Changing a nanobody against methenyltetrahydrofolate cyclohydrolase

The target is methenyltetrahydrofolate cyclohydrolase from Halobacteroidaceae: MIEEEKIGKFLDDFASDKHTPGGGSAAALSGALGAASTCMVASLTVGKDDYADVKEKMEELIADTTELKDDYLELVDKDMEVFNDFMEALKLPKETEEEKEKRAEALKEASIEATEVPFAMAKKSLEVLKQALIAAKKGNIQAVSDAGVGAIEAWAALEAAELNVNINLASMNNEEYVAKKRQEMKELKEEAKELKEEVLEITNEKIG

The starting nanobody, numbered sequentially along its chain: EVQLVESGGGLVQAGGSLRLSCVASGIKRILLLMAWYRQPPGNERDWVATIYIHRTSYADSVKGRFTVSRDNAKNTLYLQMNSLEPEDTATYYCWDPIDDIWGQGTLVTVSS

The two are predicted to dock like this:
């Protein structure tokens, strides 16, 4: 379970010739950092007299970004399980036509899941960017740079996740699914880019 | 049309090594999930190894002796076989599970 792993060991393994962790793990951890940085802004805002009028909003932001952070860590584990899903599908009986069809369907489902996990990371990145925008606009100004950091990390997570989506899409023979997922990713990325740019503009203006 | 062609089989003494190749042609997608199987004379095909991106899994009988790898630029899957034993004698096949395509096989014979 990734959340119990020492950072140094994870980085040593990631930098090695080991099969895991890989780029999907890196994407999810970048997203978790983005969520955590955004959460920190809200945590440094709650309880400050000057920000009493946004207290409830900041409490909501803490809850939402904490959930996003935990969701990213779960996605690291899910990304690691994709290979096991392929191996389980390959173990299915293959002697009758019915068995061959079930095996083919299991392989198709595993292939879709291999794409959906990094796609979920990209979707979470858009949500982090929405939270970072709130943090940049309404949060403690002395922590505003961490709203910008949150946006940068969420954007990096989205782009890294997109690469993992694209490599899996390039490996599929499912043209309808591929076309749909490419369009969804494009729309997601366009919205995320606008949010990232807005967060950074606000952040830089407030820093001065 | 999609084809997988294995090569590199041959006769080798026990304890020796061979490297098998599986070249894919006519495929318009990246081959991320691939597998090696083998069929000993008079027997069914047995799973040997699977690769997904860079993740690998091996049958217990070959762990530590066989290594699967690939070169995406050449659309080629490899099976490095070390410390060969007579029980490794078989026709070796590569397999694309997504399109359910098999190669023609390459014979490996390990002599005592």
């Amino acid at each position: 379970m990734i959340e119990e792993e020492k950072i140094g060991k994870f980085l040593d393994d990631f930098a090695s010739d080991k099969h895991t962790p890989g780029g999907g793990s890196a994407a999810a951890l970048s997203g978790a950092l983005g969520a955590a940085s955004t959460c920190m802004v809200a945590s440094l805002t709650v309880g400050k007299d000057d920000y009493a009028d946004v207290k409830e909003k900041m409490e909501e932001l803490i809850a939402d970004t904490t959930e996003l952070k935990d969701d990213y860590l779960e996605l690291v584990d899910k990304d690691m399980e994709v290979f096991n899903d392929f191996m389980e599908a390959l173990k299915l009986p293959k002697e009758t036509e019915e068995e061959k069809e079930k095996r083919a369907e299991a392989l198709k489902e595993a292939s879709i899941e291999a794409t959906e996990v990094p796609f979920a990371m990209a979707k979470k990145s858009l949500e982090v960017l929405k939270q970072a925008l709130i943090a940049a606009k309404k949060g403690n100004i002395q922590a505003v740079s961490d709203a910008g950091v949150g946006a940068i990390e969420a954007w990096a997570a989205l782009e890294a996740a997109e690469l993992n989506v694209n490599i899996n899409l390039a490996s599929m023979n499912n043209e309808e699914y591929v076309a749909k997922k490419r369009q969804e990713m494009k729309e997601l990325k366009e919205e995320a880019k606008e949010l990232k740019e807005e967060v950074l503009e606000i952040t830089n203006e407030k820093i001065g | 049309e999609v084809q997988l062609v294995e090569s590199g089989g041959g006769l080798v003494q026990a304890g020796g090594s061979l490297r098998l190749s599986c070249v894919a042609s006519g495929i318009k997608r990246i081959l991320l999930l691939m597998a090696w199987y083998r069929q000993p004379p008079g027997n069914e095909r047995d799973w040997v190894a699977t690769i997904y991106i860079h993740r690998t899994s091996y049958a217990d009988s070959v762990k530590g002796r066989f290594t699967v790898s690939r070169d995406n630029a050449k659309n080629t899957l490899y099976l490095q076989m070390n410390s060969l034993e007579p029980e490794d004698t078989a026709t070796y096949y590569c397999w694309d599970p997504i399109d359910d395509i098999w190669g023609q096989g390459t014979l490996v014979t390990v002599s005592s």

All structures and binding effects here are computed predictions, not experimental measurements.

The first step changes leucine 32 to tryptophan and leucine 33 to phenylalanine in CDR1. Leu32 lies against target Ile167, Asn168 and Ser171, and Leu33 against target Phe86. The variant ranks far lower, with no reliable binding pose. Two adjacent rings may be too bulky here.

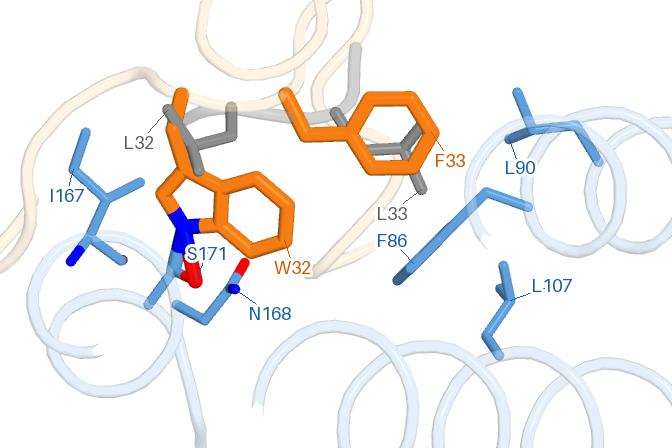
Leucine 32 to tryptophan and leucine 33 to phenylalanine near target Phe86 and Ile167, with old side chains gray, new ones orange and target residues blue. Only one of the repeated predictions is pictured each time, with dashes for its possible hydrogen bonds; the discussion ignores those that don't recur across predictions.

Next come tyrosine 52 to arginine and arginine 55 to glutamine in CDR2, with isoleucine 98 to glutamate in CDR3. On the target, Tyr52 contacts Val82, Phe83 and Phe86 and hydrogen-bonds to Asn168, Arg55 forms a salt bridge with Asp79, and Ile98 touches Asn173. This design ranks higher and becomes the parent. Arg52 keeps both phenylalanine contacts and the hydrogen bond, while Gln55 gives up the bridge. Glu98 adds hydrogen bonds to target Asn173, and framework Tyr37 gains one to target Arg103, which together may outweigh that loss.

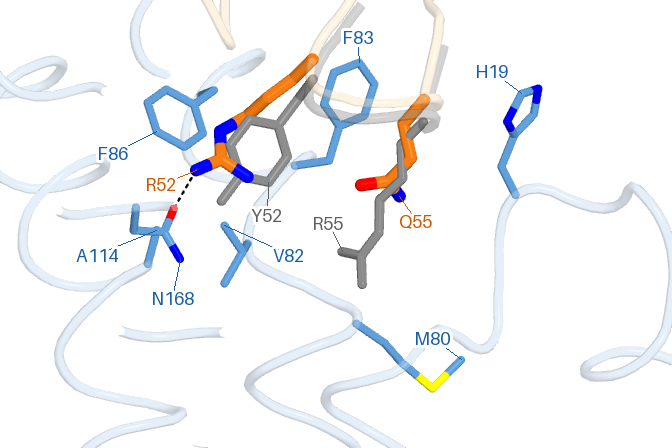
Tyrosine 52 to arginine and arginine 55 to glutamine near target His19, Phe83, Phe86 and Asn168.

Isoleucine 30 to leucine is then paired with serine 57 to aspartate. Ile30 shares a backbone hydrogen bond with target Ala170, and Ser57 sits against target Phe83 and Met87. The pair ranks far lower and cannot be placed with confidence. A carboxylate against those nonpolar residues is the likelier problem.

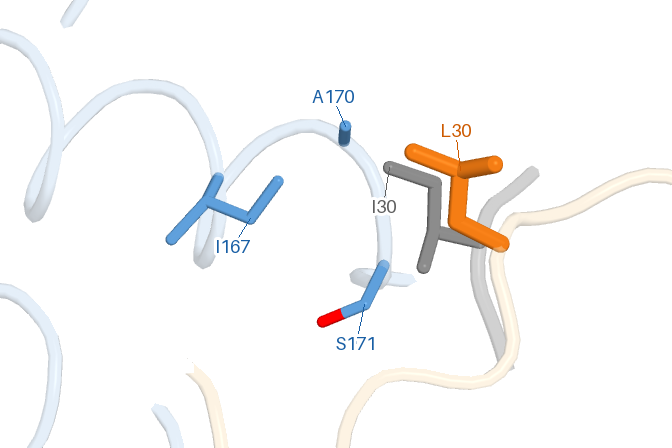
Isoleucine 30 to leucine beside target Ile167, Ala170 and Ser171.

The following step makes three changes: arginine 52 to serine, serine 57 to leucine and proline 97 to glutamate. Arg52 reaches target Asn168, Ser57 meets target Phe83 and Met87, and Pro97 grazes target Leu107. The result ranks far lower, without a dependable pose. Serine is probably too short to replace arginine, and leucine may crowd its site.

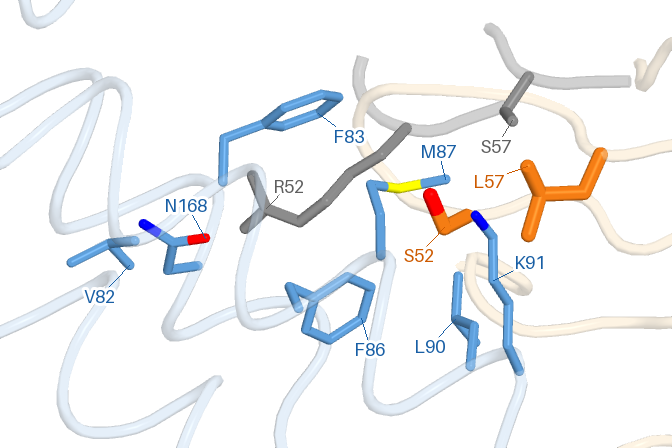
Arginine 52 to serine and serine 57 to leucine near target Phe83, Met87 and Asn168.

Within CDR2, the changes are now threonine 50 to tryptophan, arginine 52 to tyrosine and histidine 54 to glutamine. Thr50 contacts target Phe83, Met87 and Leu90, Arg52 bonds to target Asn168, and His54 holds target His19. This combination ranks far lower and has no settled pose. Since the starting design accommodates Tyr52, suspicion falls more on the large tryptophan.

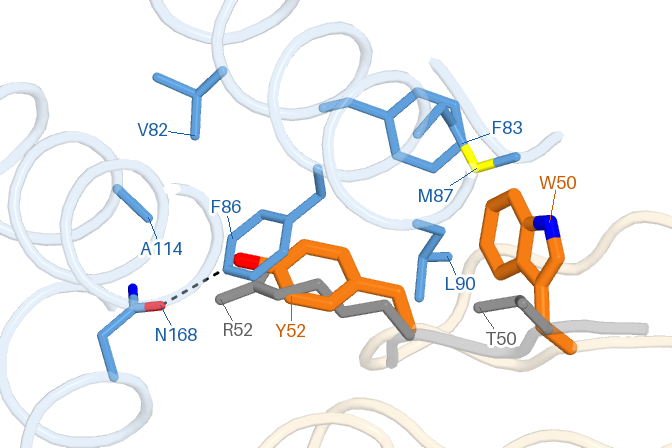
Threonine 50 to tryptophan and arginine 52 to tyrosine near target Phe83, Met87 and Leu90.

Another step combines glutamine 55 to tyrosine with aspartate 99 to asparagine. Gln55 touches target His19 and Phe83, and Asp99 hydrogen-bonds to target Asn173. The variant ranks lower. Tyr55 finds target Thr20, Met80 and Asp79, but Asn99 makes no lasting contact, and binder Ile30 and Tyr37 lose their hydrogen bonds. The local gain seems not to cover these scattered losses.

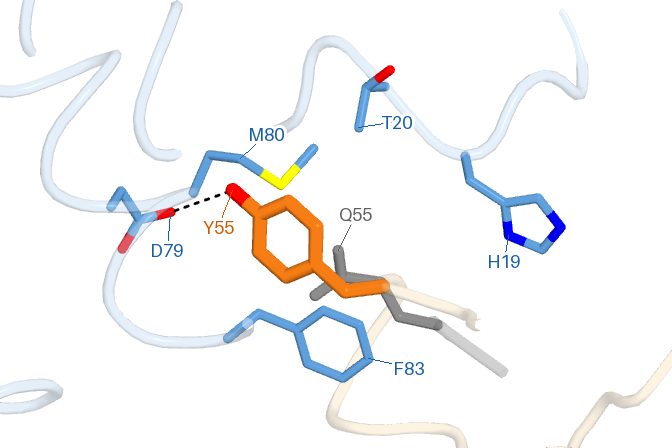
Glutamine 55 to tyrosine among target His19, Thr20, Asp79, Met80 and Phe83.

Arginine 29 to serine is tried with arginine 52 to glycine. Arg29 hydrogen-bonds to the backbone of target Ser171, and Arg52 contacts target Phe83, Phe86 and Asn168. Losing both arginines, the design ranks far lower and has no credible pose. Presumably the replacements cannot span the same distances.

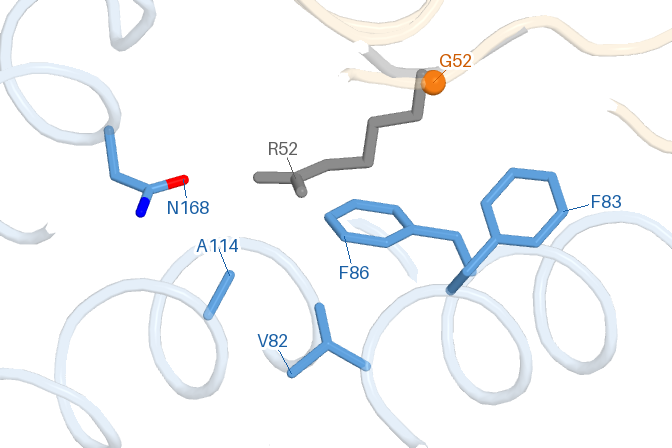
Arginine 52 to glycine, laid onto the parent's pose near target Phe83, Phe86 and Asn168.

The next changes are isoleucine 30 to leucine, leucine 33 to isoleucine and threonine 56 to lysine. The old residues touch target Ala170, Phe86 and, faintly, Phe83, respectively. The design ranks higher, and all three are carried forward. Leu30 extends to target Ile167 and Ser171, Ile33 keeps Phe86, and Lys56 meets His19. Framework Trp47 also gains target Leu90 and Lys91, so broader packing may explain the result. Leu30 is evidently tolerated, which points to Asp57 in the earlier pairing.

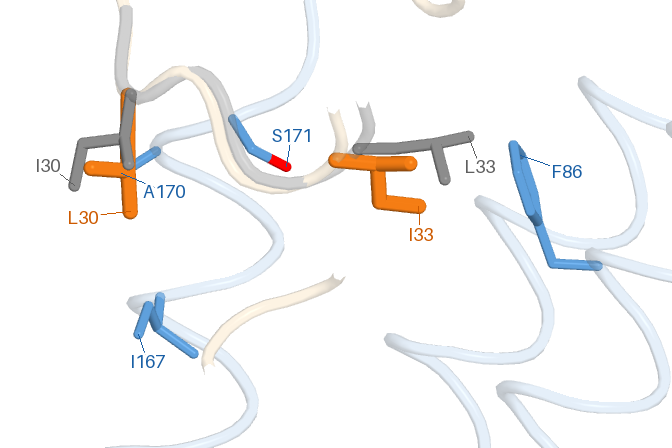
Isoleucine 30 to leucine and leucine 33 to isoleucine near target Phe86, Ile167, Ala170 and Ser171.

From this parent come leucine 30 to lysine, isoleucine 53 to leucine and glutamate 98 to proline. Leu30 covers target Ile167, Ala170 and Ser171, Ile53 brushes Ile167, and Glu98 hydrogen-bonds to target Asn173. The variant ranks far lower. Lys30 retains only Ala170, Leu53 remains marginal, and Pro98 loses the hydrogen bonds. Proline lacks both a backbone NH and a polar side chain, so it probably suits this loop poorly.

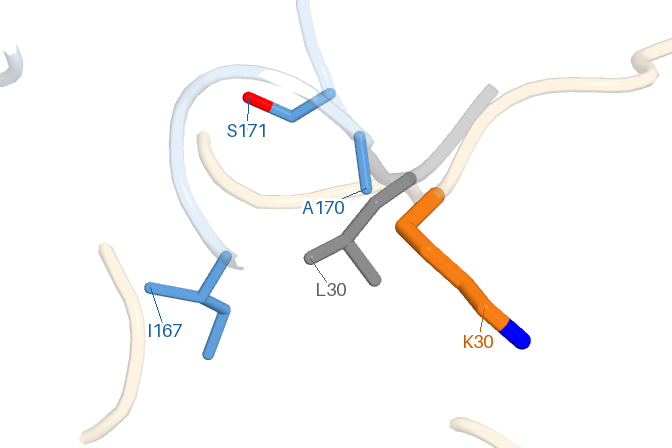
Leucine 30 to lysine beside target Ile167, Ala170 and Ser171.

Leucine 32 to alanine then accompanies isoleucine 33 to methionine and histidine 54 to tyrosine. On the target, Leu32 contacts Ile167, Asn168 and Ser171, Ile33 meets Phe86, and His54 holds His19. Together they rank lower. Met33 adds target Leu90 and Tyr54 keeps His19, but Ala32 only skims Ser171, and binder Trp47 loses target Leu90 and Lys91. The gap left by alanine is a plausible cost.

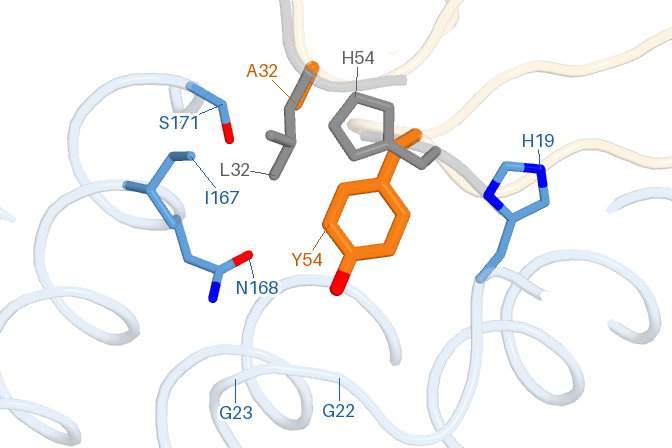
Leucine 32 to alanine and histidine 54 to tyrosine near target His19, Ile167, Asn168 and Ser171.

The next step brings lysine 56 to leucine, serine 57 to threonine and tryptophan 95 to tyrosine. Lys56 rests on target His19, Ser57 on target Phe83 and Met87, and Trp95 on target Leu90. It ranks lower than the parent. Yet Leu56 makes a backbone hydrogen bond to His19, Thr57 keeps both partners, and Tyr95 adds a bond to target Arg103. Although binder Thr50 loses Phe83, the contacts do not clearly explain the drop.

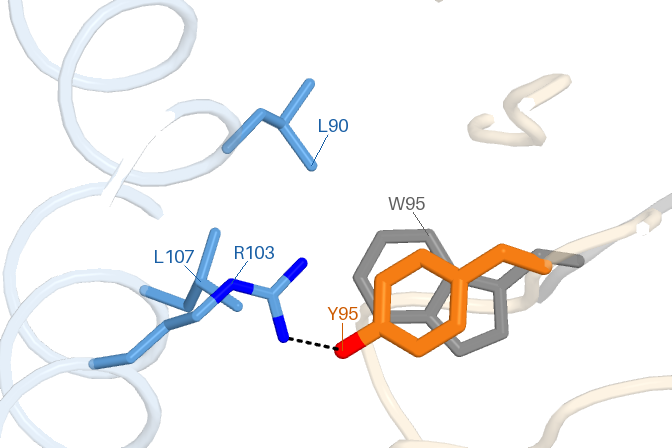
Tryptophan 95 to tyrosine near target Leu90, Arg103 and Leu107.

Leucine 30 to tyrosine, isoleucine 33 to threonine and arginine 52 to threonine follow. Leu30 lies along target Ile167, Ala170 and Ser171, Ile33 meets target Phe86, and Arg52 contacts target Phe83 and Asn168. The design ranks far lower, and its placement is uncertain. The threonines may offer too little nonpolar surface and reach.

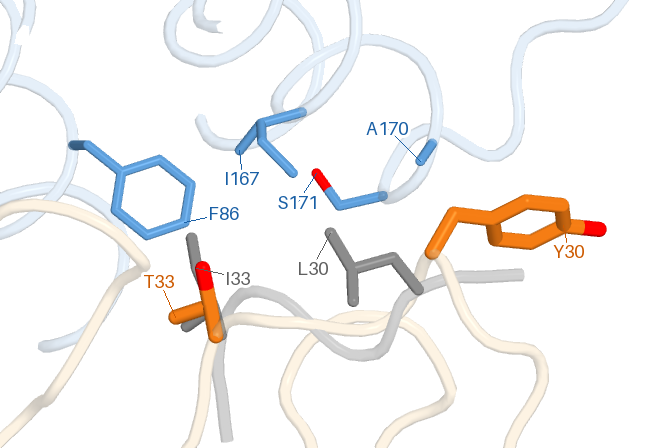
Leucine 30 to tyrosine and isoleucine 33 to threonine near target Phe86, Ile167 and Ala170.

Then come isoleucine 33 to arginine, proline 97 to aspartate and aspartate 99 to leucine. Ile33 and Pro97 both contact target Phe86, while Asp99 bonds to target Asn173. This set ranks far lower, yielding no trustworthy pose. It puts charges beside an aromatic ring and a hydrocarbon beside a polar partner, either of which could be costly.

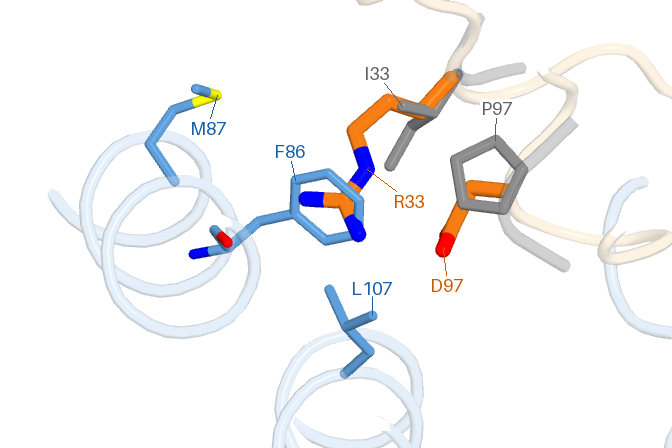
Isoleucine 33 to arginine and proline 97 to aspartate, laid onto the parent's pose near target Phe86, Met87 and Leu107.

Histidine 54 to threonine is combined with tryptophan 95 to threonine and proline 97 to glutamate. The old residues contact target His19, Leu90 and Phe86, respectively. The variant ranks far lower. Glu97 forms a salt bridge with target Arg103, but neither threonine keeps a stable contact, and binder Tyr37 and Trp47 lose contacts too. The bridge apparently cannot replace that packing.

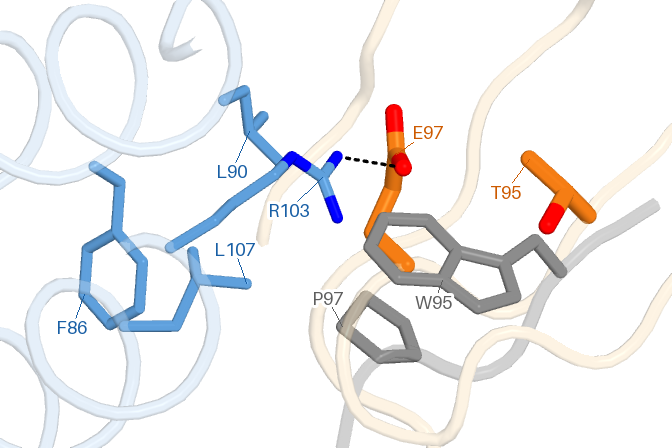
Tryptophan 95 to threonine and proline 97 to glutamate near target Phe86, Leu90 and Arg103.

Another pairing is leucine 30 to phenylalanine with isoleucine 53 to leucine. Leu30 contacts target Ile167, Ala170 and Ser171, and Ile53 just reaches Ile167. It ranks about level with the parent, which is kept. Phe30 preserves the same contacts and Leu53 stays peripheral, so position 30 seems to accept a ring without benefiting. This also makes Leu53 an unlikely cause of the earlier drop alongside Lys30 and Pro98.

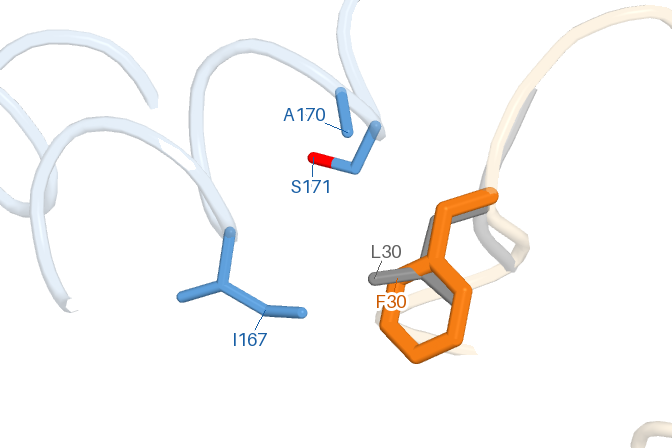
Leucine 30 to phenylalanine beside target Ile167, Ala170 and Ser171.

Isoleucine 53 to serine is next paired with histidine 54 to lysine. Ile53 grazes target Ile167, and His54 lies against target His19, bonding to it through its own backbone. The design ranks higher and becomes the parent. Ser53 makes no persistent contact, while Lys54 keeps His19 and adds packing and a hydrogen bond to the backbone of target Lys18. Lysine's reach may help, as may removing a little-used hydrophobic side chain.

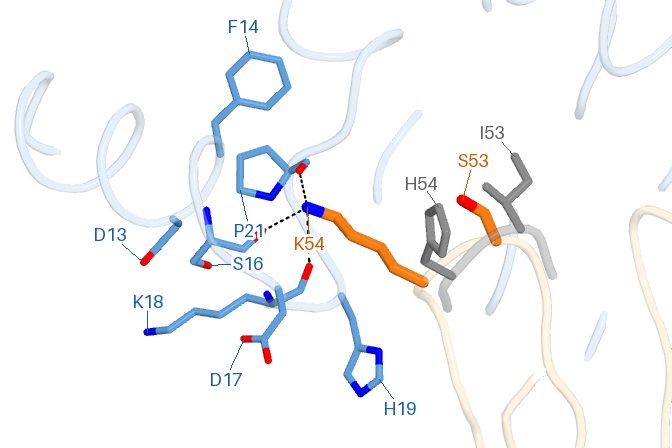
Isoleucine 53 to serine and histidine 54 to lysine near target Lys18 and His19.

This design is the best overall, ranking far higher than the start, with a confidently predicted interface: EVQLVESGGGLVQAGGSLRLSCVASGIKRLLLIMAWYRQPPGNERDWVATIRSKQKSYADSVKGRFTVSRDNAKNTLYLQMNSLEPEDTATYYCWDPEDDIWGQGTLVTVSS

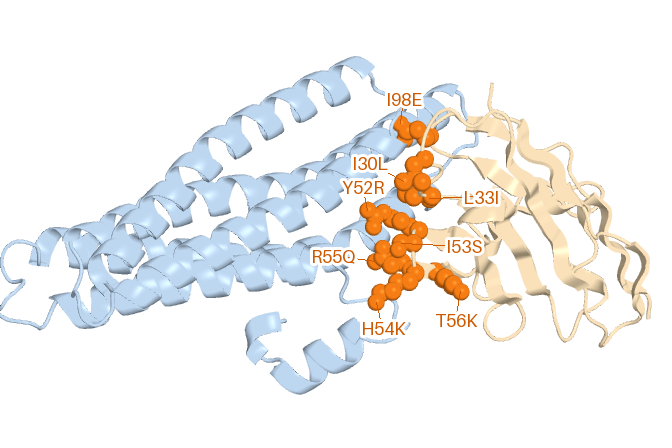
The final complex, with the target pale blue, the binder pale orange and side chains that differ from the start as orange spheres.

The predictions favor a binder that covers the target's nonpolar helical face at Phe83, Phe86, Met87 and Leu90. That means an aliphatic residue at binder position 33, small side chains at 50 and 57, tryptophans at 47 and 95, and proline at 97. Around target Ile167 to Ser171, they favor leucine or phenylalanine at binder position 30, leucine at 32, and a long side chain such as Arg52 that hydrogen-bonds to target Asn168.

At the edges, the preferred contacts are more polar. Binder Lys54, Gln55 and Lys56 meet the target's Lys18–His19 loop, binder Glu98 and Asp99 bond to target Asn173, and binder Arg29 and Tyr37 bond to target Ser171 and Arg103.

Because every step combines changes, the cautions are inferences. The predictions disfavor charges against the nonpolar face, added bulk at binder position 50 or at 32 and 33 together, short side chains at 32, 52 or 95, and giving up the hydrogen bonds to target Asn173.